# Shaping a Nanobody Against a Bacterial Polyketide Cyclase

The target was a bacterial polyketide cyclase, or possibly one domain of it, and the binder was a nanobody (VHH).

Target sequence: MPNVRLEENKQTVLAFYQAAINDKDHDAASKLLDHHYVQHNPRIADGLEGFREFVETLKADFPHLRAEVKRIFAEGDHVIAHVHGVRVPGGPETAIVDIFRLEEGRIAEHWDVMQQVPDEARNQNGMF

Starting nanobody: EVQLVESGGGLVQPGGSLRLSCAASGFILSYYAMSWVRQAPGKGLEWIGRIDKSGDTDYNPSLKSLVTISRDNSKNTLYLQMNSLRAEDTATYYCAKELSDIFGDPPERGILAYWGQGTTVTVSS

Folding the sequences together gives this model.
């Protein structure tokens, strides 16, 4: 059933955020990735080795970084998540949109855009 | 825990050469841009140069002919080779690590997050 697949893909992406970002456990998170994982973020190296490097940089430089998924959508083999990244409580915040392509229940491909949450805003609604 | 430990300083005669080492622990050195900085007695900090993640180097123009920065990724160690040393090169020498650029923040290259304790080089007859 298409709806079951879409929910399973969303659950895989949620598990990926917990393992990769919040737990910073590259071994656990890599089990959710396809062996031919493709990265499109230009600041992150490609493949599984690039993913390992990314998680290691989080552990070294951003040990308190947490990701909170605000909205998540699935269509076809893609998942889109709107994410609130907080580097440390009270510190810098980032608004992130991640796009994942899944293949046979594993994350095969990733794109993102990021914007720092600015100090000033012309409205009172926040970015999340 | 990120740590940087400089070594190899000491007394050297004018015209001599010296290689300083910076042992890194708590992070994989090749994932980051690294810099060397020095401070002569009673003076401010002077940036020497930088090696980026790709291994490309960039130097203070006033020091470019005197120094070479390199690294050995298998030893997680950064090096500063200094040649033709002069009395004015007497200083404490520090290695420093930049923060990861994964968030794309626009900090200047000279904003260095982690520093070693330094190693002292004295150039004297």
């Amino acid at each position: 059933m298409p709806n079951v697949r879409l929910e399973e893909n969303k659950q895989t992406v949620l598990a990926f955020y917990q393992a990769a970002i919040n737990d910073k456990d590259h071994d656990a998170a890599s089990k959710l990735l396809d062996h031919h994982y493709v990265q499109h973020n230009p600041r992150i190296a490609d493949g599984l080795e690039g993913f390992r490097e990314f998680v290691e940089t989080l552990k070294a430089d951003f040990p308190h970084l947490r990701a909170e998924v605000k909205r998540i959508f699935a269509e076809g083999d893609h998942v889109i998540a709107h994410v609130h990244g907080v580097r440390v409580p009270g510190g810098p915040e980032t608004a992130i949109v991640d796009i994942f392509r899944l293949e046979e229940g594993r994350i095969a491909e990733h794109w993102d855009v990021m914007q720092q949450v600015p100090d000033e805003a012309r409205n009172q609604n926040g970015m999340f | 825990e990120v740590q940087l430990v400089e070594s190899g300083g000491g007394l050297v005669q004018p015209g001599g050469s010296l290689r300083l080492s910076c042992a890194a622990s708590g992070f994989i050195l090749s994932y980051y841009a690294m810099s060397w900085v020095r401070q002569a007695p009673g003076k401010g900090l002077e940036w020497i140069g930088r090696i980026d993640k790709s291994g490309d180097t960039d130097y203070n123009p006033s020091l470019k002919s005197l120094v070479t920065i390199s690294r050995d990724n298998s030893k997680n160690t950064l090096y500063l080779q200094m040649n033709s040393l002069r009395a004015e090169d007497t200083a404490t020498y520090y290695c420093a690590k930049e923060l990861s650029d994964i968030f794309g923040d626009p900090p200047e290259r000279g904003i260095l997050a982690y520093w070693g304790q330094g190693t002292t080089v004295t150039v004297s007859s």

The site combined a target helix bearing Glu53, Glu56, Thr57 and Asp61 with a hydrophobic patch of Phe54, Phe62 and Leu65, bordered by Arg43, Arg87 and Gln116. The nanobody met it through its CDR1 and CDR3 loops. Numbering is sequential along each chain and follows no antibody scheme.

Every structure and binding outcome here was computed rather than measured. Each variant made one swap in the baseline, the best design so far, and only improvements were carried forward.

## 1. Threonine in place of Tyr31

The predicted effect of threonine in place of Tyr31, judged against the baseline, was a reduction in binding. This CDR1 tyrosine had rested against target Glu53, Glu56 and Thr57. The variant could not be placed reliably on the target, perhaps because a short, branched side chain could not cover the same stretch of helix.

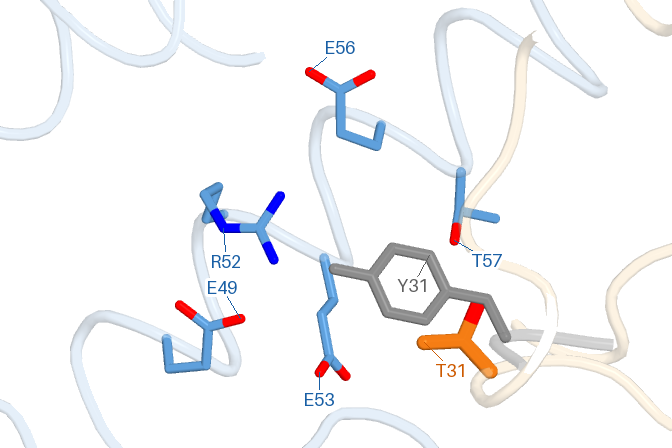
Threonine (orange) in place of Tyr31 (gray), with target Glu49, Arg52, Glu53, Glu56 and Thr57 in blue. Dashes in these pictures mark polar contacts in a single prediction; some don't hold up in repeat predictions, and the text doesn't count them.

## 2. Asparagine in place of Asp105

With asparagine in place of Asp105 in CDR3, modelled binding probably persisted unchanged. The neutral amide gave up a salt bridge to target Arg87 and a hydrogen bond to Gln116, while binder Val2 gained contact with target Ala60. The lost bonds were apparently dispensable or compensated.

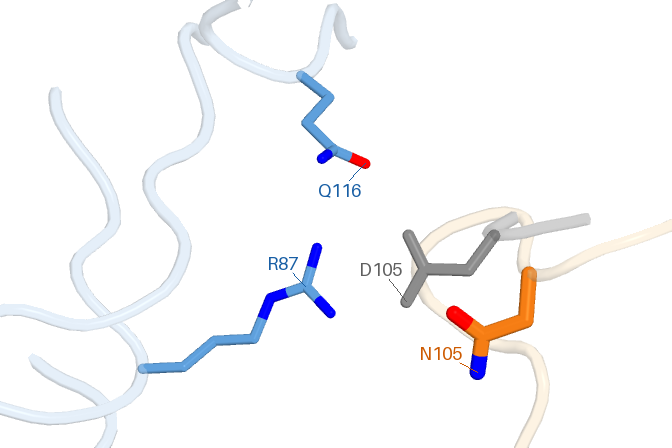
Asparagine in place of Asp105, with target Arg87 and Gln116.

## 3. Glycine in place of Ala33

From what the model said, glycine in place of Ala33 likely diminished binding. This CDR1 alanine had made no lasting target contact, yet the variant's placement became uncertain. Glycine frees the backbone, so the swap may have loosened the loop carrying the binder's neighboring tyrosines.

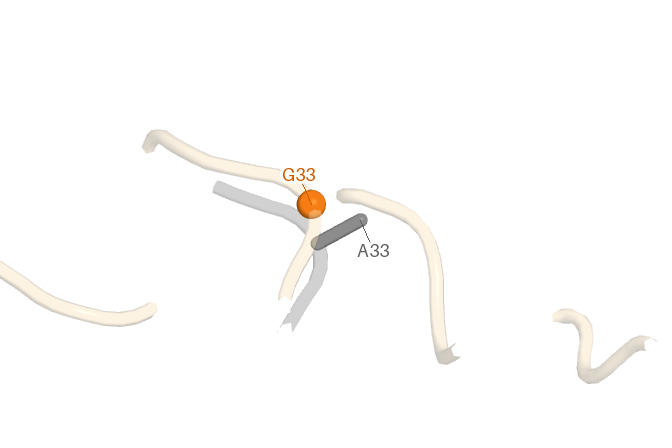
Glycine in place of Ala33, with no target residue near enough to draw.

## 4. Leucine in place of Ile102

According to the prediction, leucine in place of Ile102 made the binder no better or worse at holding the target. Leucine kept this CDR3 position's contacts with target Phe54 and Phe62 and added Ile44 and Thr57. The patch seemed to accept either hydrophobic isomer without rewarding the extra contacts.

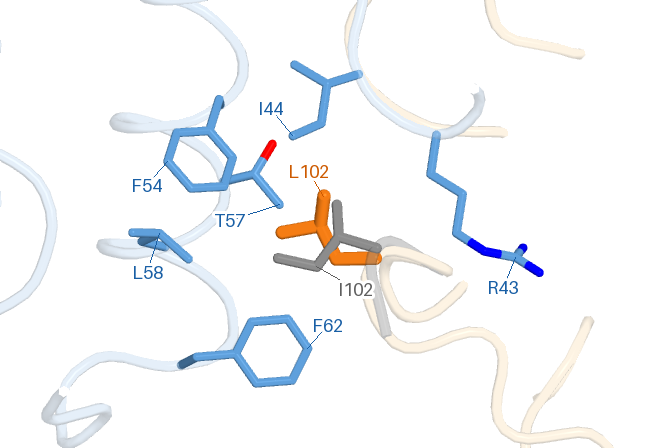
Leucine in place of Ile102, with target residues including Ile44, Phe54, Thr57 and Phe62.

## 5. Asparagine in place of Leu99

Given asparagine in place of Leu99 in CDR3, the model expected essentially unaltered binding. Leucine's packing against target Asp61 disappeared, but binder Tyr32 formed a hydrogen bond to that aspartate, and binder Phe103 gained a backbone hydrogen bond to target Gln116. These changes may have balanced out.

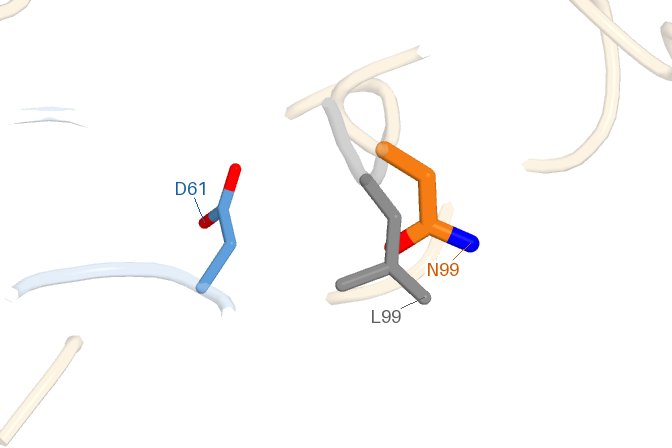
Asparagine in place of Leu99, with target Asp61.

## 6. Aspartate in place of Gly104

Aspartate in place of Gly104 was worth a look, because it hardly moved predicted binding. The CDR3 glycine had only grazed target Arg43, whereas aspartate lay against it and formed a salt bridge. Pairing charges means stripping away some of their water, a cost that may have cancelled the attraction.

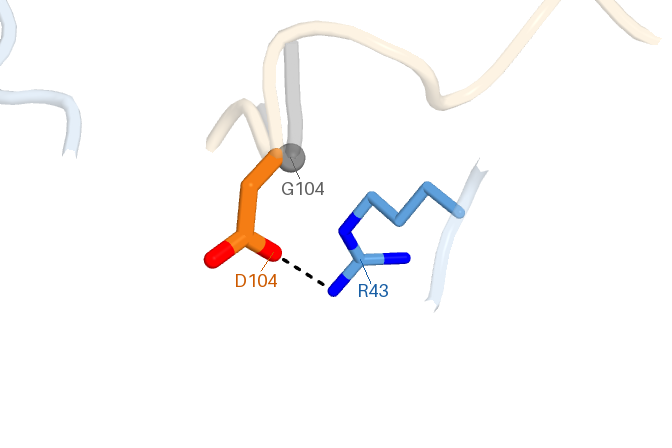
Aspartate in place of Gly104, with target Arg43.

## 7. Lysine in place of Ile111

The computed effect of lysine in place of Ile111 was an improvement in binding, and this variant became the baseline. Neither side chain at this CDR3 position held a steady contact with the target, so the contacts did not explain the gain. An indirect effect on loop shape was one possibility.

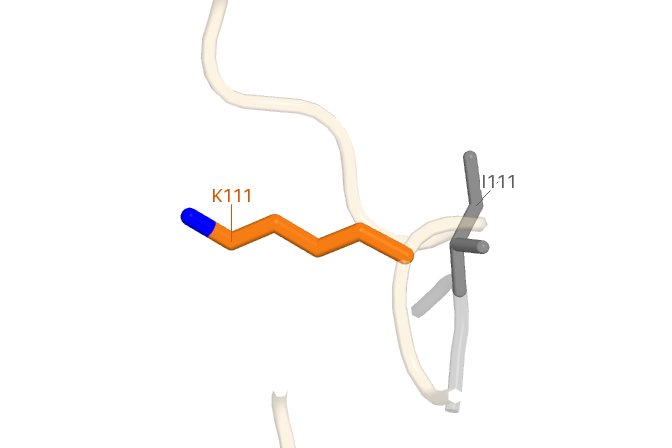
Lysine in place of Ile111, with no target residue near enough to draw.

## 8. Proline in place of Gly104

For the variant with proline in place of Gly104, modelled binding probably deteriorated. Proline leaned on target Met114 where glycine had brushed Arg43, and binder Phe103 lost contact with target Thr94. Since aspartate had been tolerated here, proline's rigid backbone was a likelier cause than the mere presence of a side chain.

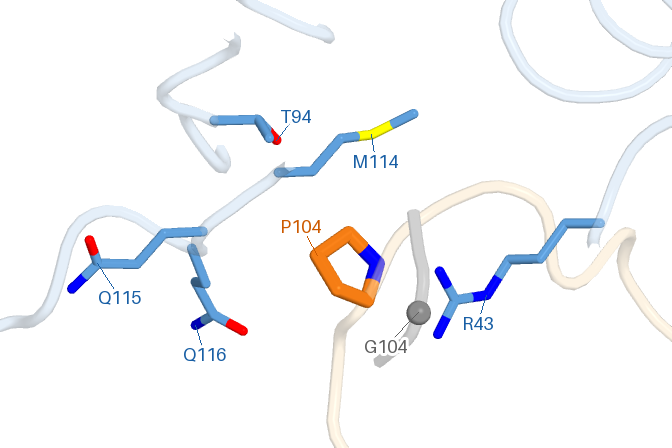
Proline in place of Gly104, with target residues including Arg43, Thr94 and Met114.

## 9. Glutamate in place of Asp101

The model indicated that glutamate in place of Asp101 likely diminished binding. This CDR3 position kept its charge and its backbone hydrogen bond to target Arg43. Binder Ile28 even gained packing against target Glu56, and binder Tyr32 a hydrogen bond to target Asp61. The contacts left the cost of the longer side chain unexplained.

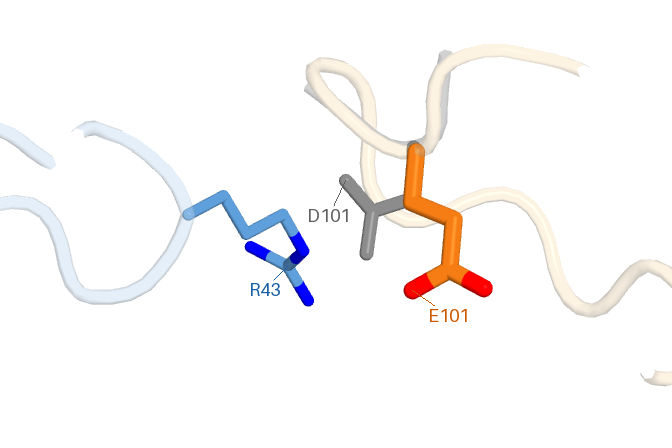
Glutamate in place of Asp101, with target Arg43.

## 10. Arginine in place of Tyr31

According to the prediction, arginine in place of Tyr31 made the binder worse at holding the target. In this baseline, tyrosine lay against target Glu53 and Glu56. Arginine formed salt bridges with both but packed only against Glu53, and binder Tyr32 lost target Thr57. Complementary charge apparently could not replace the ring's fit.

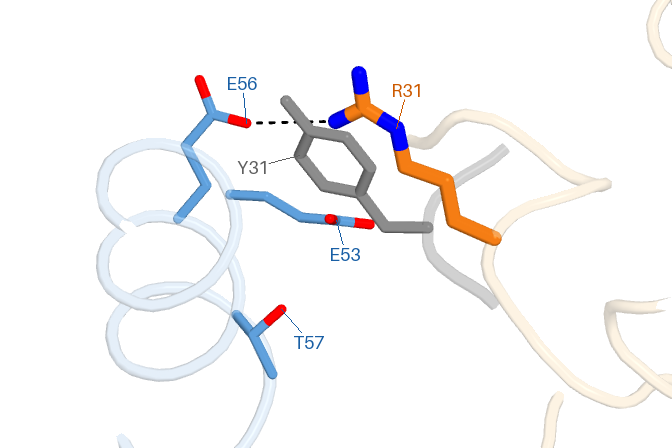
Arginine in place of Tyr31, with target Glu53, Glu56 and Thr57.

## 11. Leucine in place of Tyr32

Given leucine in place of Tyr32, the model expected greatly diminished binding. This CDR1 tyrosine had packed against target Thr57 and Asp61, and with leucine no dependable arrangement of the complex emerged. The position may have needed a broad, flat ring, with hydrophobicity alone falling short.

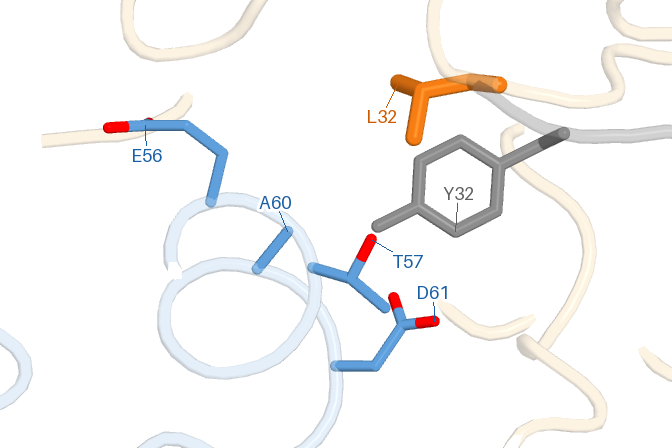
Leucine in place of Tyr32, with target Glu56, Thr57, Ala60 and Asp61.

## 12. Methionine in place of Tyr31

Methionine in place of Tyr31 deserved a look, because it impaired predicted binding. It kept contact with target Glu53 but not Glu56, and target Thr57 lost binder Tyr32 while gaining binder Ile102. A flexible chain seemed to seat CDR1 less well than the ring had.

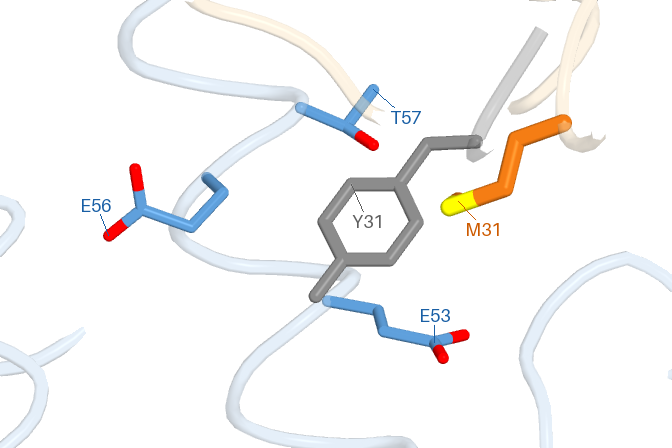
Methionine in place of Tyr31, with target Glu53, Glu56 and Thr57.

## 13. Arginine in place of Ser100

The predicted effect of arginine in place of Ser100 in CDR3 was neutral. Arginine kept the backbone hydrogen bond to target Asp61 and added a salt bridge to Glu53, packing against Thr57 and a hydrogen bond to the Arg43 backbone. However, serine's contact with target Phe62 vanished, as did that of binder Ile102 with target Phe54, possibly offsetting the gains.

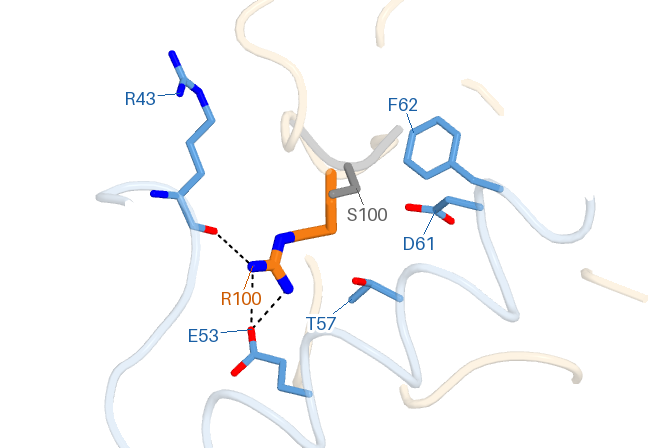
Arginine in place of Ser100, with target Arg43, Glu53, Thr57, Asp61 and Phe62.

## 14. Asparagine in place of Tyr31

With asparagine in place of Tyr31, modelled binding probably deteriorated sharply. Where tyrosine had covered target Glu53 and Glu56, the small amide scarcely reached Glu53. Binder Tyr114 gained a hydrogen bond to the backbone of target Ala60, but binder Tyr32 again lost target Thr57, suggesting that Tyr31 also helped position its neighbor.

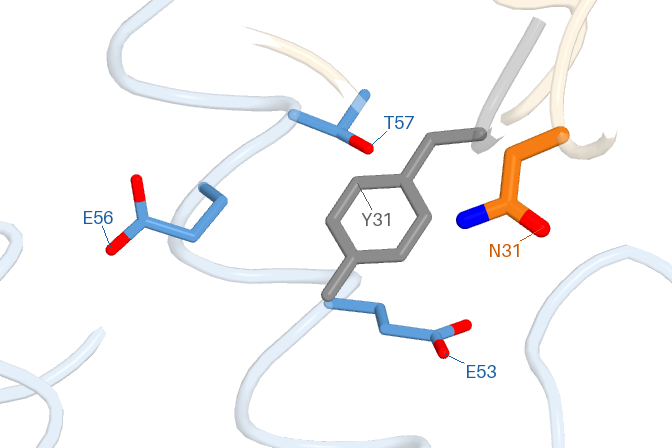
Asparagine in place of Tyr31, with target Glu53, Glu56 and Thr57.

## 15. Phenylalanine in place of Tyr32

From what the model said, phenylalanine in place of Tyr32 likely enhanced binding, and the swap joined Lys111 in the baseline. Without its hydroxyl, the ring stayed on target Thr57 and exchanged Asp61 for Ala60. Taken with the leucine result, this suggested that a nonpolar aromatic ring suited the methyl groups of Thr57 and Ala60.

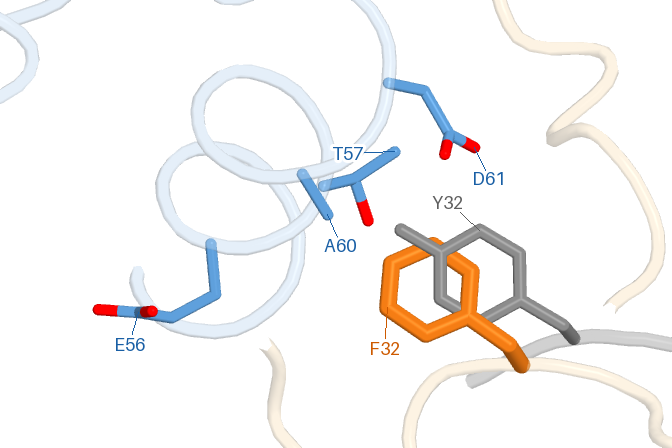
Phenylalanine in place of Tyr32, with target Glu56, Thr57, Ala60 and Asp61.

## 16. Histidine in place of Lys53

Histidine in place of Lys53 was predicted to make the binder worse at holding the target. In the baseline, this CDR2 lysine formed a salt bridge with target Glu53. Histidine, shorter and mostly uncharged at neutral pH, made no persistent contact, which plausibly accounted for the decline.

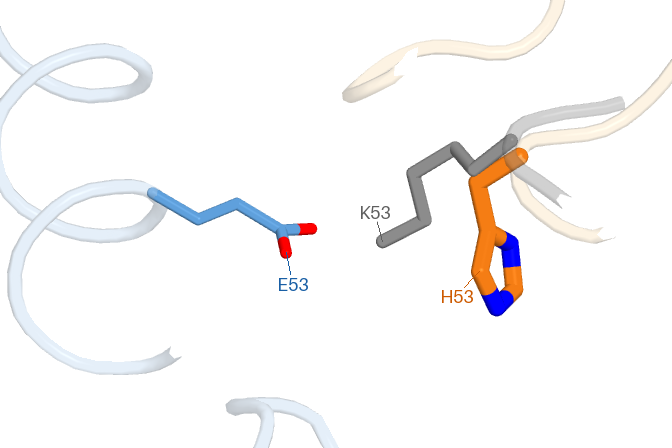
Histidine in place of binder Lys53, with target Glu53.

## 17. Tryptophan in place of Phe103

Given tryptophan in place of Phe103, the model expected much the same binding. The larger CDR3 ring retained target Phe62, Leu65 and Arg87 and also reached Thr94 and Met114, but the backbone hydrogen bond to Gln116 disappeared.

Binder Ser100 gained a hydrogen bond to target Asp61, and binder Glu108 a salt bridge to target Arg87. Meanwhile, target Arg43 lost its bond to binder Asp101 and lay near the like charge of binder Arg109. Gains and losses may have cancelled.

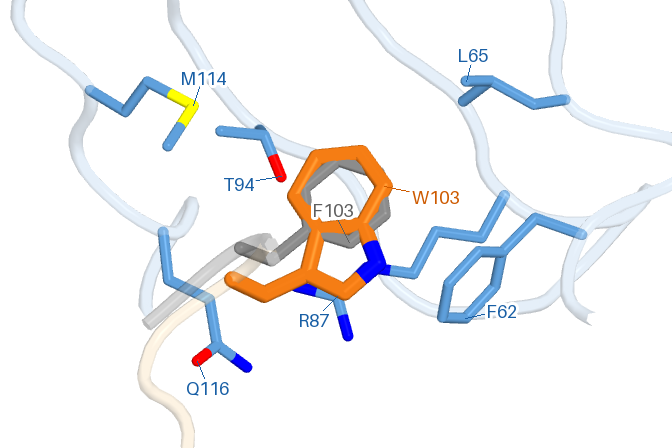
Tryptophan in place of Phe103, with target Phe62, Leu65, Arg87, Thr94, Met114 and Gln116.

## 18. Glutamate in place of Pro107

Glutamate in place of Pro107 merited a look, because it improved predicted binding, and the swap was kept. Neither residue at this CDR3 position steadily touched the target. Elsewhere, binder Tyr31 and Ser100 gained hydrogen bonds to target Arg52 and Asp61, respectively, and binder Glu108 settled against target Phe62. Removing proline's constraint may have let the loop fit better.

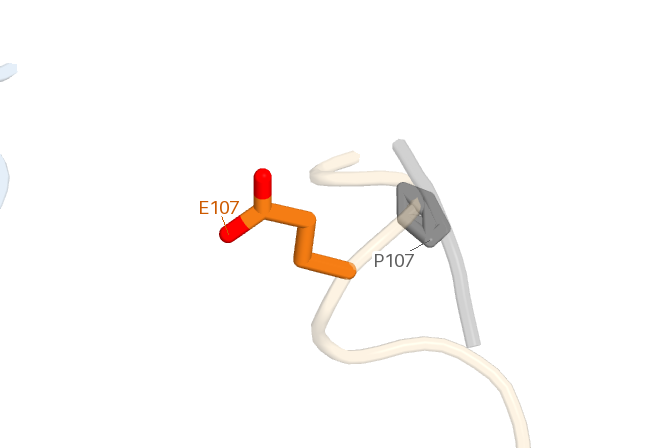
Glutamate in place of Pro107, with the old binder laid onto the new pose and no target residue near enough to draw.

## What the target wanted from a binder

The best design combined Phe32, Glu107 and Lys111. It was predicted to bind far better than the starting nanobody, with a confidently modelled interface.

Final nanobody: EVQLVESGGGLVQPGGSLRLSCAASGFILSYFAMSWVRQAPGKGLEWIGRIDKSGDTDYNPSLKSLVTISRDNSKNTLYLQMNSLRAEDTATYYCAKELSDIFGDPEERGKLAYWGQGTTVTVSS

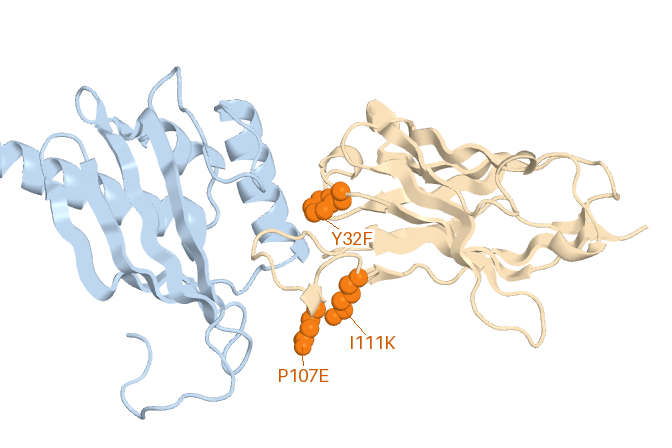
The final complex, with the target pale blue, the binder pale orange and the side chains changed from the start as orange spheres.

Along the target helix, the predictions favored two aromatic binder residues: Tyr31 across target Glu53 and Glu56, and Phe32 against target Thr57 and Ala60. They also favored the long, positive side chain of binder Lys53 opposite target Glu53. Binder Lys97 paired similarly with target Asp61, although it was never varied.

At the patch around target Phe62, binder Ile102 and Phe103 supplied hydrophobic packing, and leucine and tryptophan, respectively, served about equally well. Farther along CDR3, the predictions favored Glu107 and Lys111, apparently for indirect reasons.

The predictions argued against nonaromatic residues at binder positions 31 and 32, glycine at 33, histidine at 53, glutamate at 101 and proline at 104. New salt bridges from positions 31, 100 and 104 brought no predicted gain, so preserving aromatic packing on the helix appeared to matter more than adding charge pairs.